User: The target is an ArsR family transcriptional regulator from Euryarchaeota: MVEQQPDDLDLDAVFKALGHPIRREIIEQLADGPKSVSELADPHDVSLAAVSKHLRVLEDAGLLDIEEDGRVRRCHLDAAPLSDAFGWLTRYRVLWEDRFDALADHLENEDR

The starting binder is a nanobody, numbered sequentially like the target: QVQLVESGGGMVQPGGSLRLSCAASGFTSDIIASSWVRRAPGKGPEWVSTIITIIGTTSYADSVKGRFTISRDNAKNTLYLQMNSLKPEDTALYYCATFYFDDDELLDHWGQGTQVTVSS

Structure prediction before any mutation:
């Protein structure tokens, strides 16, 4: 992959994290501000344990910071990996999609 | 069927402004992110800007930061790029792209582009 991808950005983890509708909804909930694990669980038809597994996937992707404030665990969104991932994906897709059939020749001649 | 139609391009003098629009139709929703990409004559594509639609976060290439603003009007289902302080090096064909989920599959769709020409 291109050296422009930083060492600490895991694109596979980011896109995996977005592949589940519950995780996408959790991201949207956190856009309004930090929330506790129980607050994130309330609107979903899944157990608190299942929500905690989703939160781990988000945390592993770097999208979630969980801070312990006494007994309460508060989840904070970190949107930077999303912006970086879709910025990268946009550049990559243009190279492949915009010129797919002719791009096989073009990508082999990257100097063009 | 999903369609993206760019508009708002044209000729403008250096220092001028333009607002590009990208009208989306046929989307069933769950748009995750939208981007602007440009291709200058004789060059490869260059990422310009992205908005993470579900949270509203924006990002920009260094070359346009402070001059360009990406935004989205959800009621009109339209993506915008406000381009200020335009320079000759901003001359390019500008494309919009939308990333969205259909079930659990991430899909993308691209417009055909709108030409921006900055010259005196």
């Amino acid at each position: 992959m291109v050296e422009q991808q930083p060492d600490d950005l895991d694109l596979d983890a980011v896109f995996k994290a977005l592949g589940h509708p519950i995780r996408r909804e959790i991201i949207e909930q956190l856009a309004d501000g930090p929330k506790s694990v129980s607050e994130l669980a309330d609107p979903h038809d899944v157990s608190l344990a299942a929500v905690s597994k989703h939160l781990r996937v988000l945390e592993d992707a770097g999208l979630l910071d969980i801070e312990e404030d006494g007994r309460v665990r508060r989840c904070h969104l970190d949107a930077a990996p999303l912006s970086d991932a879709f910025g990268w994906l946009t550049r990559y897709r243009v190279l492949w999609e915009d010129r797919f059939d002719a791009l096989a020749d073009h990508l082999e001649n990257e100097d063009r | 069927q999903v369609q993206l139609v760019e508009s708002g391009g044209g000729m403008v003098q250096p220092g001028g402004s333009l607002r590009l629009s990208c009208a989306a139709s046929g989307f069933t929703s769950d748009i995750i992110a939208s981007s602007w990409v440009r291709r200058a004559p004789g060059k490869g594509p260059e990422w310009v800007s992205t908005i993470i639609t579900i949270i509203g976060t924006t990002s920009y290439a260094d070359s346009v930061k402070g001059r360009f603003t990406i935004s989205r009007d959800n009621a009109k289902n339209t993506l915008y790029l406000q381009m200020n302080s335009l320079k000759p090096e901003d001359t390019a064909l500008y494309y919009c792209a939308t990333f969205y989920f259909d079930d659990d599959e991430l899909l993308d769709h691209w417009g055909q582009g709108t030409q921006v020409t900055v010259s005196s």

Advisor: All structures and effects on binding here are computed predictions, not measurements.

User: What does Thr50→Asn/Asp108→Glu do in the binder?

Advisor: Thr50 in CDR2 grazes target Phe86, Gly87 and Thr90, while Asp108 in CDR3 forms a salt bridge with target Arg93. The candidate ranks about level, so the start remains the running best. Asn50 hydrogen-bonds to target Thr90 and the Phe86 backbone, but Glu108 has no stable partner. Gains and losses may cancel.

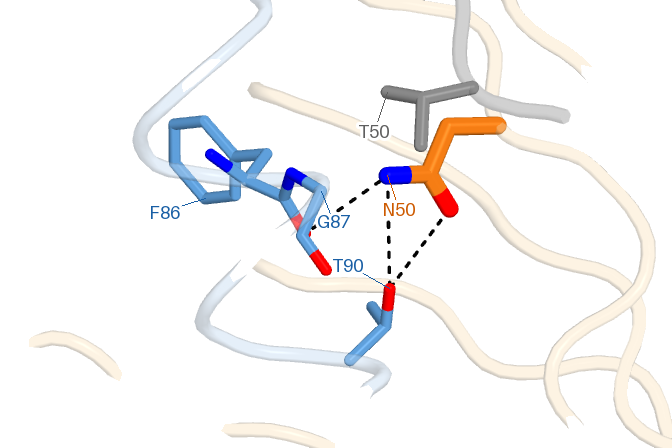
Thr50→Asn near target Phe86, Gly87 and Thr90, with the old side chain gray, the new orange and target residues blue. Throughout, dashed lines are the polar contacts of just the one model drawn; the text follows the consensus of the predictions, so the two can differ.

User: And Phe101→Leu/Asp108→Thr?

Advisor: Phe101 in CDR3 rests against target Leu18, Gly19 and Arg24, and Asp108 pairs with target Arg93. This ranks lower and is dropped. Leu101 keeps only the Arg24 contact and Thr108 loses the bridge; either loss could contribute.

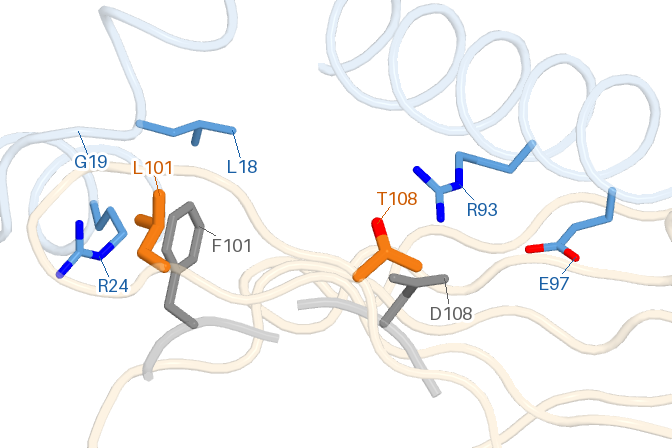
Phe101→Leu/Asp108→Thr near target Leu18, Arg24 and Arg93.

User: What about Phe99→Asn/Phe101→Arg?

Advisor: Phe99 in CDR3 lies against target Phe86, Leu89 and Thr90, while Phe101 covers the target's Leu18 patch. The candidate ranks far lower than the start, with no reliable placement. Polar side chains probably suit these largely nonpolar surfaces poorly.

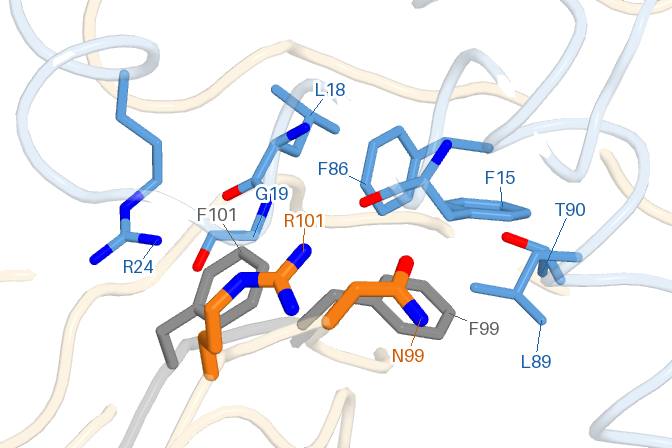
Phe99→Asn/Phe101→Arg overlaid on the earlier pose, near target Leu18, Arg24 and Phe86.

User: How does Ile55→Phe/Phe99→Arg fare?

Advisor: Ile55 in CDR2 touches target Ile27, Ala31 and Leu77, and Phe99 meets the target's Phe86 helix. It ranks far lower than the start, and its position is uncertain. Crowding at 55 or a buried charge at 99 could be responsible.

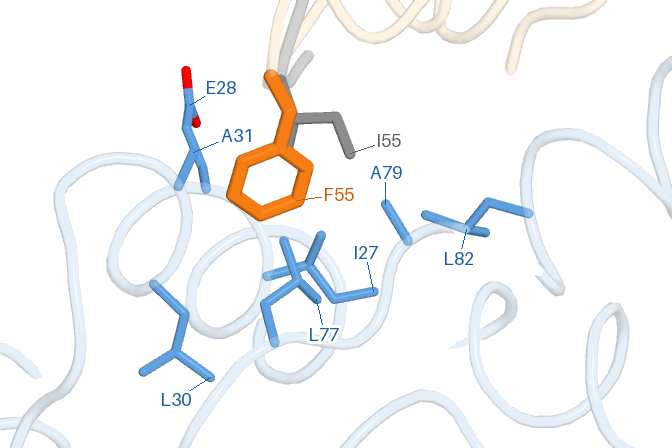
Ile55→Phe overlaid on the earlier pose, near target Ile27, Ala31 and Leu77.

User: And Phe99→Glu/Phe101→Leu?

Advisor: These rings cover the target's Phe86 and Leu18 patches. The pair ranks far lower, without a dependable pose. Leu101 appeared earlier with a milder drop, which suggests that charge at 99 is costly, though the accompanying replacements differ.

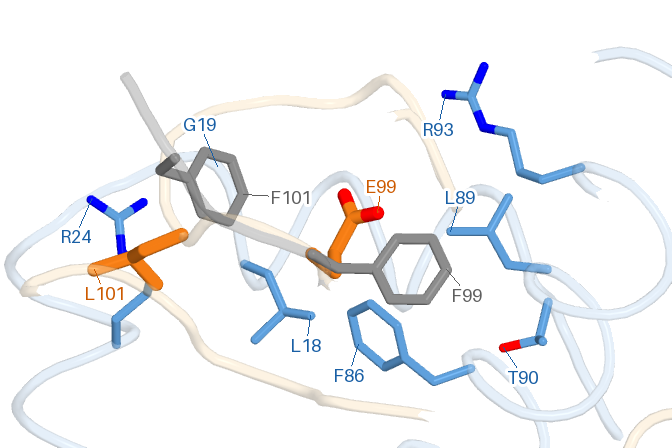
Phe99→Glu/Phe101→Leu overlaid on the earlier pose, near target Leu18, Phe86 and Leu89.

User: What happens with Ile54→Asp/Asp108→Ile?

Advisor: Ile54 in CDR2 contacts target Ile27, and Asp108 bridges to target Arg93. The ranking is far lower, leaving the start in place. No new contacts can be trusted, but Asp54 would plausibly sit badly beside the target's nonpolar Ile27 and acidic Glu28.

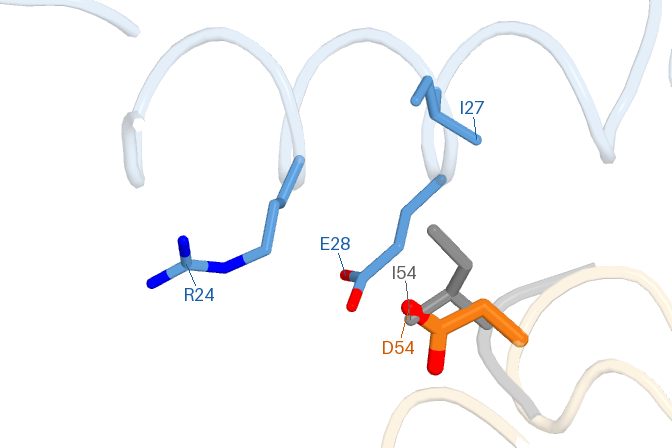
Ile54→Asp near target Arg24, Ile27 and Glu28.

User: And Ser35→Phe/Ile54→Leu?

Advisor: Ser35 in CDR1 hydrogen-bonds to target Thr90, and Ile54 leans on target Ile27. This candidate ranks higher and becomes the running best. The binder shifts, with Phe35 against target Thr90 and Leu54 reaching target Ile27 and Glu28, although Ile55 leaves Ile27 and Phe99 leaves Thr90. Better nonpolar fit may explain the gain, but neither replacement can be credited alone.

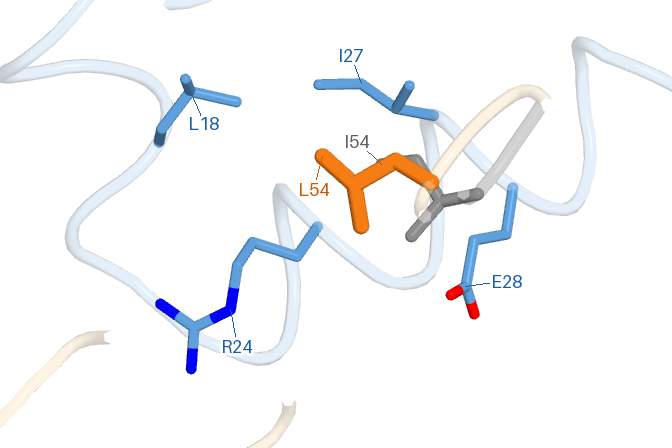
Ile54→Leu near target Arg24, Ile27 and Glu28.

User: What does Phe35→Ser/Leu106→Tyr do?

Advisor: Phe35 sits on target Thr90, and Leu106 in CDR3 on target Phe15. The result ranks lower, so both stay. Ser35 regains its hydrogen bond and Tyr106 touches target Phe15 and Phe86, so the contacts do not readily explain the drop.

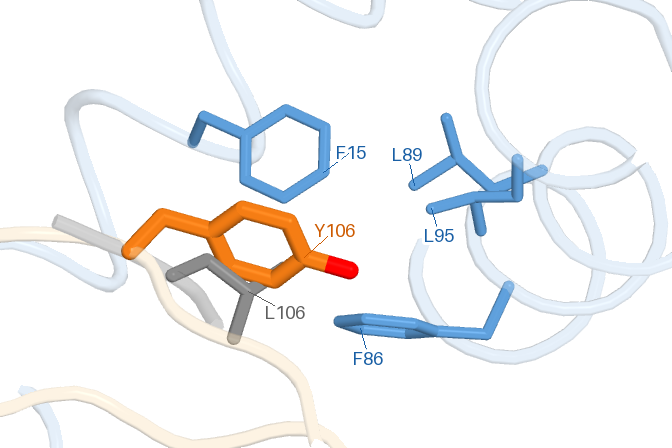
Leu106→Tyr near target Phe15, Phe86 and Leu89.

User: How about Thr57→Ser/Phe101→Thr?

Advisor: Thr57 in CDR2 brushes target Ser83, while Phe101 spans target Leu18, Gly19 and Arg24. This ranks lower than the running best. Ser57 keeps its light touch, but Thr101 only skims Leu18 and Arg24, probably because it is too short.

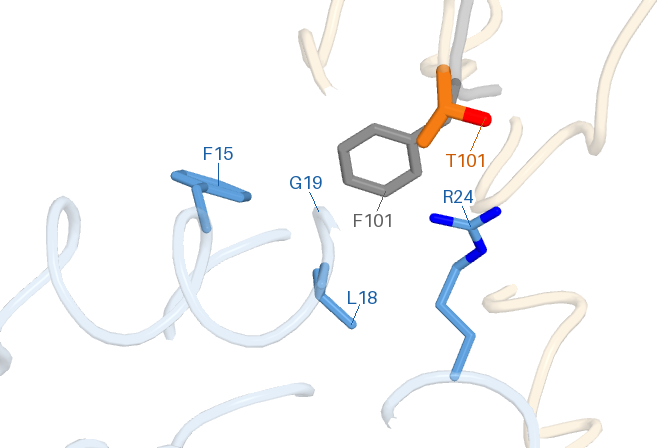
Phe101→Thr near target Leu18, Gly19 and Arg24.

User: And Ile32→His/Phe101→Glu?

Advisor: Ile32 in CDR1 meets target Phe86, and Phe101 occupies the target's Leu18 patch. The candidate ranks far lower and is set aside. Its placement is unresolved, perhaps because two hydrophobic contacts turn polar at once.

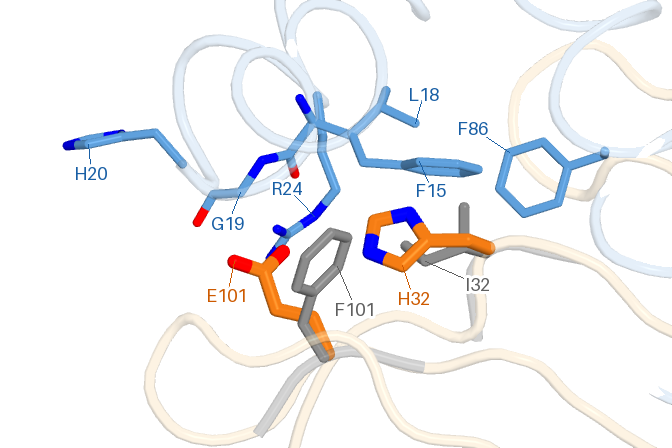
Ile32→His/Phe101→Glu overlaid on the earlier pose, near target Leu18, Arg24 and Phe86.

User: What about Phe35→Tyr/Phe101→Tyr?

Advisor: The old rings touch target Thr90 and the Leu18 patch, respectively. The ranking is essentially unchanged, and both phenylalanines stay. The tyrosines preserve that packing, Tyr101 hydrogen-bonds to the target's Phe15 backbone, and binder Thr50 and Phe99 gain contacts with target Thr90. The hydroxyls seem tolerated, though new hydrogen bonds may only repay the cost of shedding water.

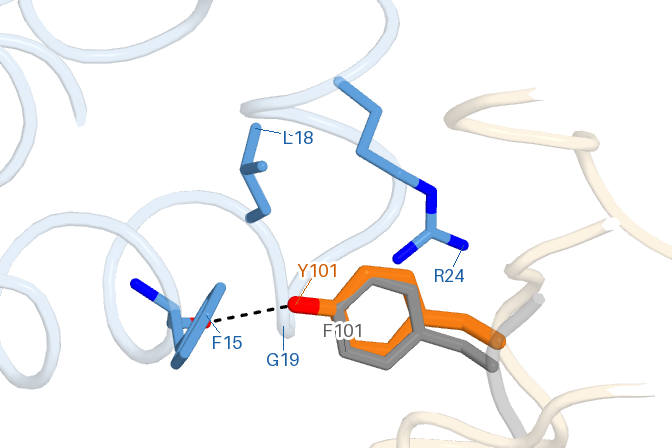
Phe101→Tyr near target Phe15, Leu18 and Arg24.

User: And Ile55→Asn/Phe101→Ile?

Advisor: Ile55 now rests on target Ala31 and Leu82, with Phe101 still against target Leu18, Gly19 and Arg24. This ranks far lower than the running best, and no trustworthy pose emerges. A polar amide at 55 and reduced reach at 101 may both weaken packing.

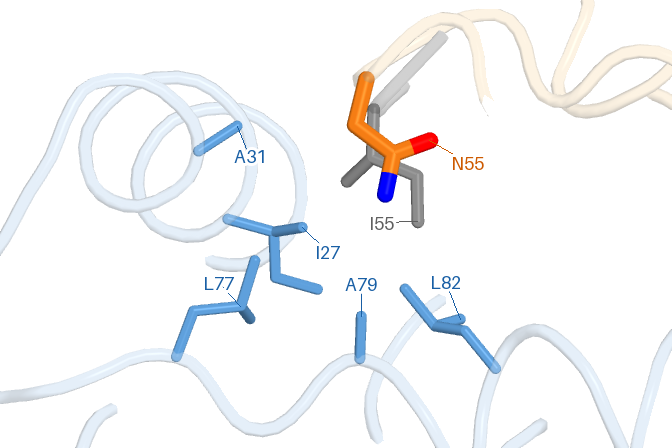
Ile55→Asn overlaid on the earlier pose, near target Ala31, Leu77 and Leu82.

User: How does Asp30→Gly/Ile32→Val fare?

Advisor: In CDR1, Asp30 has no lasting target contact, and Ile32 touches target Phe86. The pair ranks higher and is carried forward. Gly30 grazes target Arg24, Val32 retains Phe86, and binder Phe99 regains target Thr90. Smaller residues may let the loop settle better, though their separate effects are unknown.

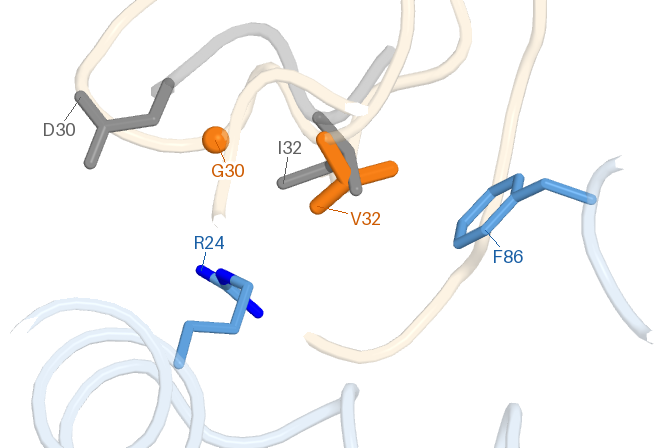
Asp30→Gly/Ile32→Val near target Arg24 and Phe86.

User: What happens with Leu54→Val/Phe101→Ile?

Advisor: Leu54 reaches target Ile27 and Glu28, while Phe101 covers the target's Leu18 patch. The candidate ranks lower and is not kept. Val54 loses Glu28, and Ile101 merely brushes its patch. Both beta-branched side chains appear to lack reach.

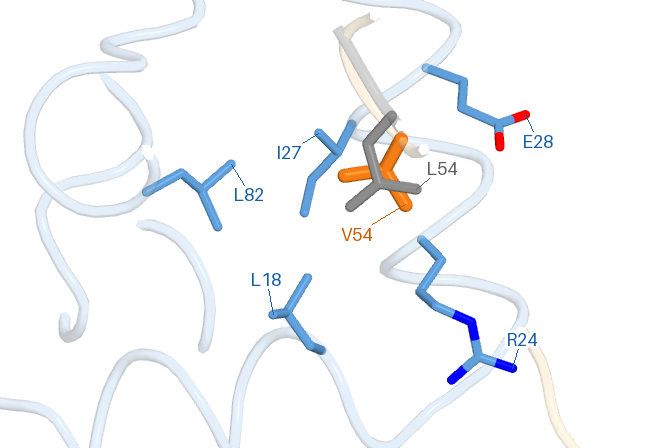
Leu54→Val near target Arg24, Ile27 and Glu28.

User: And Leu54→Lys/Phe101→Ala?

Advisor: The same contacts around target Ile27 and Leu18 are at stake. Against the running best this ranks far lower, with no reliable arrangement. Alanine probably leaves its patch uncovered, while lysine brings charge beside Ile27.

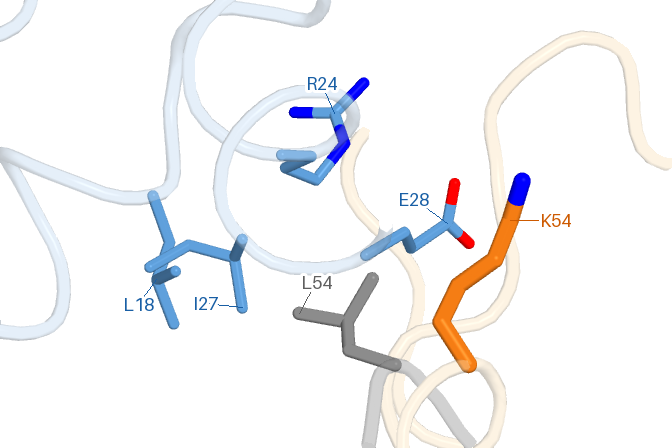
Leu54→Lys overlaid on the earlier pose, near target Arg24, Ile27 and Glu28.

User: What about Phe101→Met/Asp108→Leu?

Advisor: Phe101 contacts target Leu18, Gly19 and Arg24, and Asp108 holds the salt bridge to target Arg93. This ranks higher and becomes the running best. Met101 settles against target Phe15 and Leu18, Leu108 grazes target Val94, and binder Leu106 gains target Phe86. The bridge goes, as do contacts from binder Pro45, Phe99 and Trp110 to target Asp98, Thr90 and Glu97, respectively. Flexible methionine may fit this hydrophobic patch well, but its effect is not separated from that of Leu108.

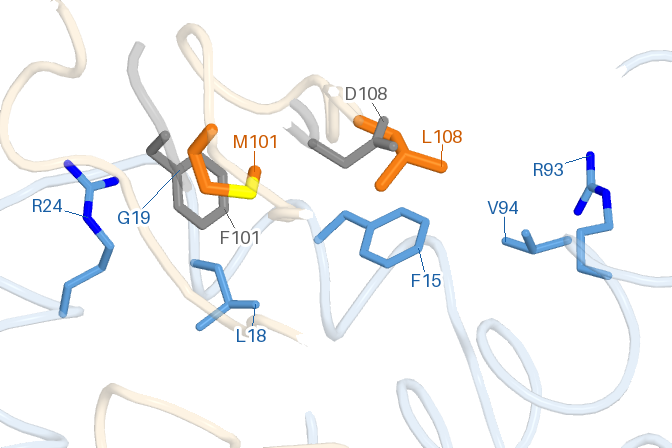
Phe101→Met/Asp108→Leu near target Phe15, Leu18, Arg93 and Val94.

User: Which design is best overall?

Advisor: The one carrying Asp30→Gly/Ile32→Val/Ser35→Phe/Ile54→Leu/Phe101→Met/Asp108→Leu ranks far higher than the start, with a confidently predicted interface: QVQLVESGGGMVQPGGSLRLSCAASGFTSGIVASFWVRRAPGKGPEWVSTIITLIGTTSYADSVKGRFTISRDNAKNTLYLQMNSLKPEDTALYYCATFYMDDDELLLHWGQGTQVTVSS

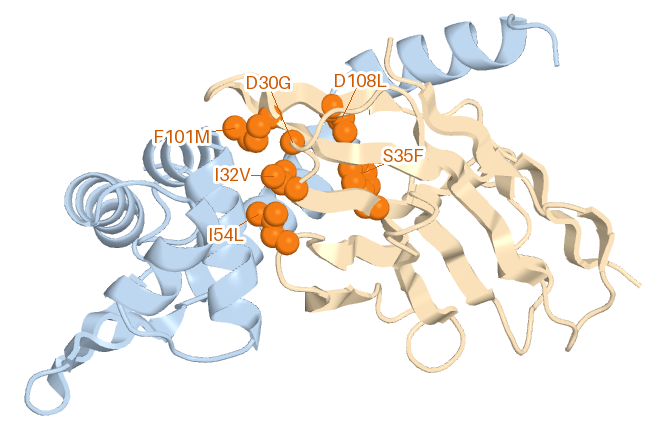
The final complex, with the target pale blue, the binder pale orange and side chains that differ from the start as orange spheres.

User: What does this target want from a binder?

Advisor: The predictions favor broad hydrophobic coverage of its helices. Binder Val32, Ala33, Ile52, Phe99 and Leu106 surround target Phe86, while Phe35 and Trp47 cover target Thr90. Leu54 and Ile55 meet the target's Ile27 and Ala31, and Met101 its Phe15 and Leu18. The binder's framework contributes too: Val37, Pro45, Tyr95 and Trp110 gather around target Phe100, and Arg39 pairs with target Asp101.

Favored designs have an aromatic ring at binder positions 35 and 99, aliphatic side chains at 54 and 55, small residues at 30 and 32, and methionine or an aromatic at 101. The salt bridge from 108 appears dispensable. The predictions disfavor charged or strongly polar residues at 54, 55 and 99, and short, branched aliphatic or charged ones at 101. Since every candidate pairs two replacements, these preferences remain inferences.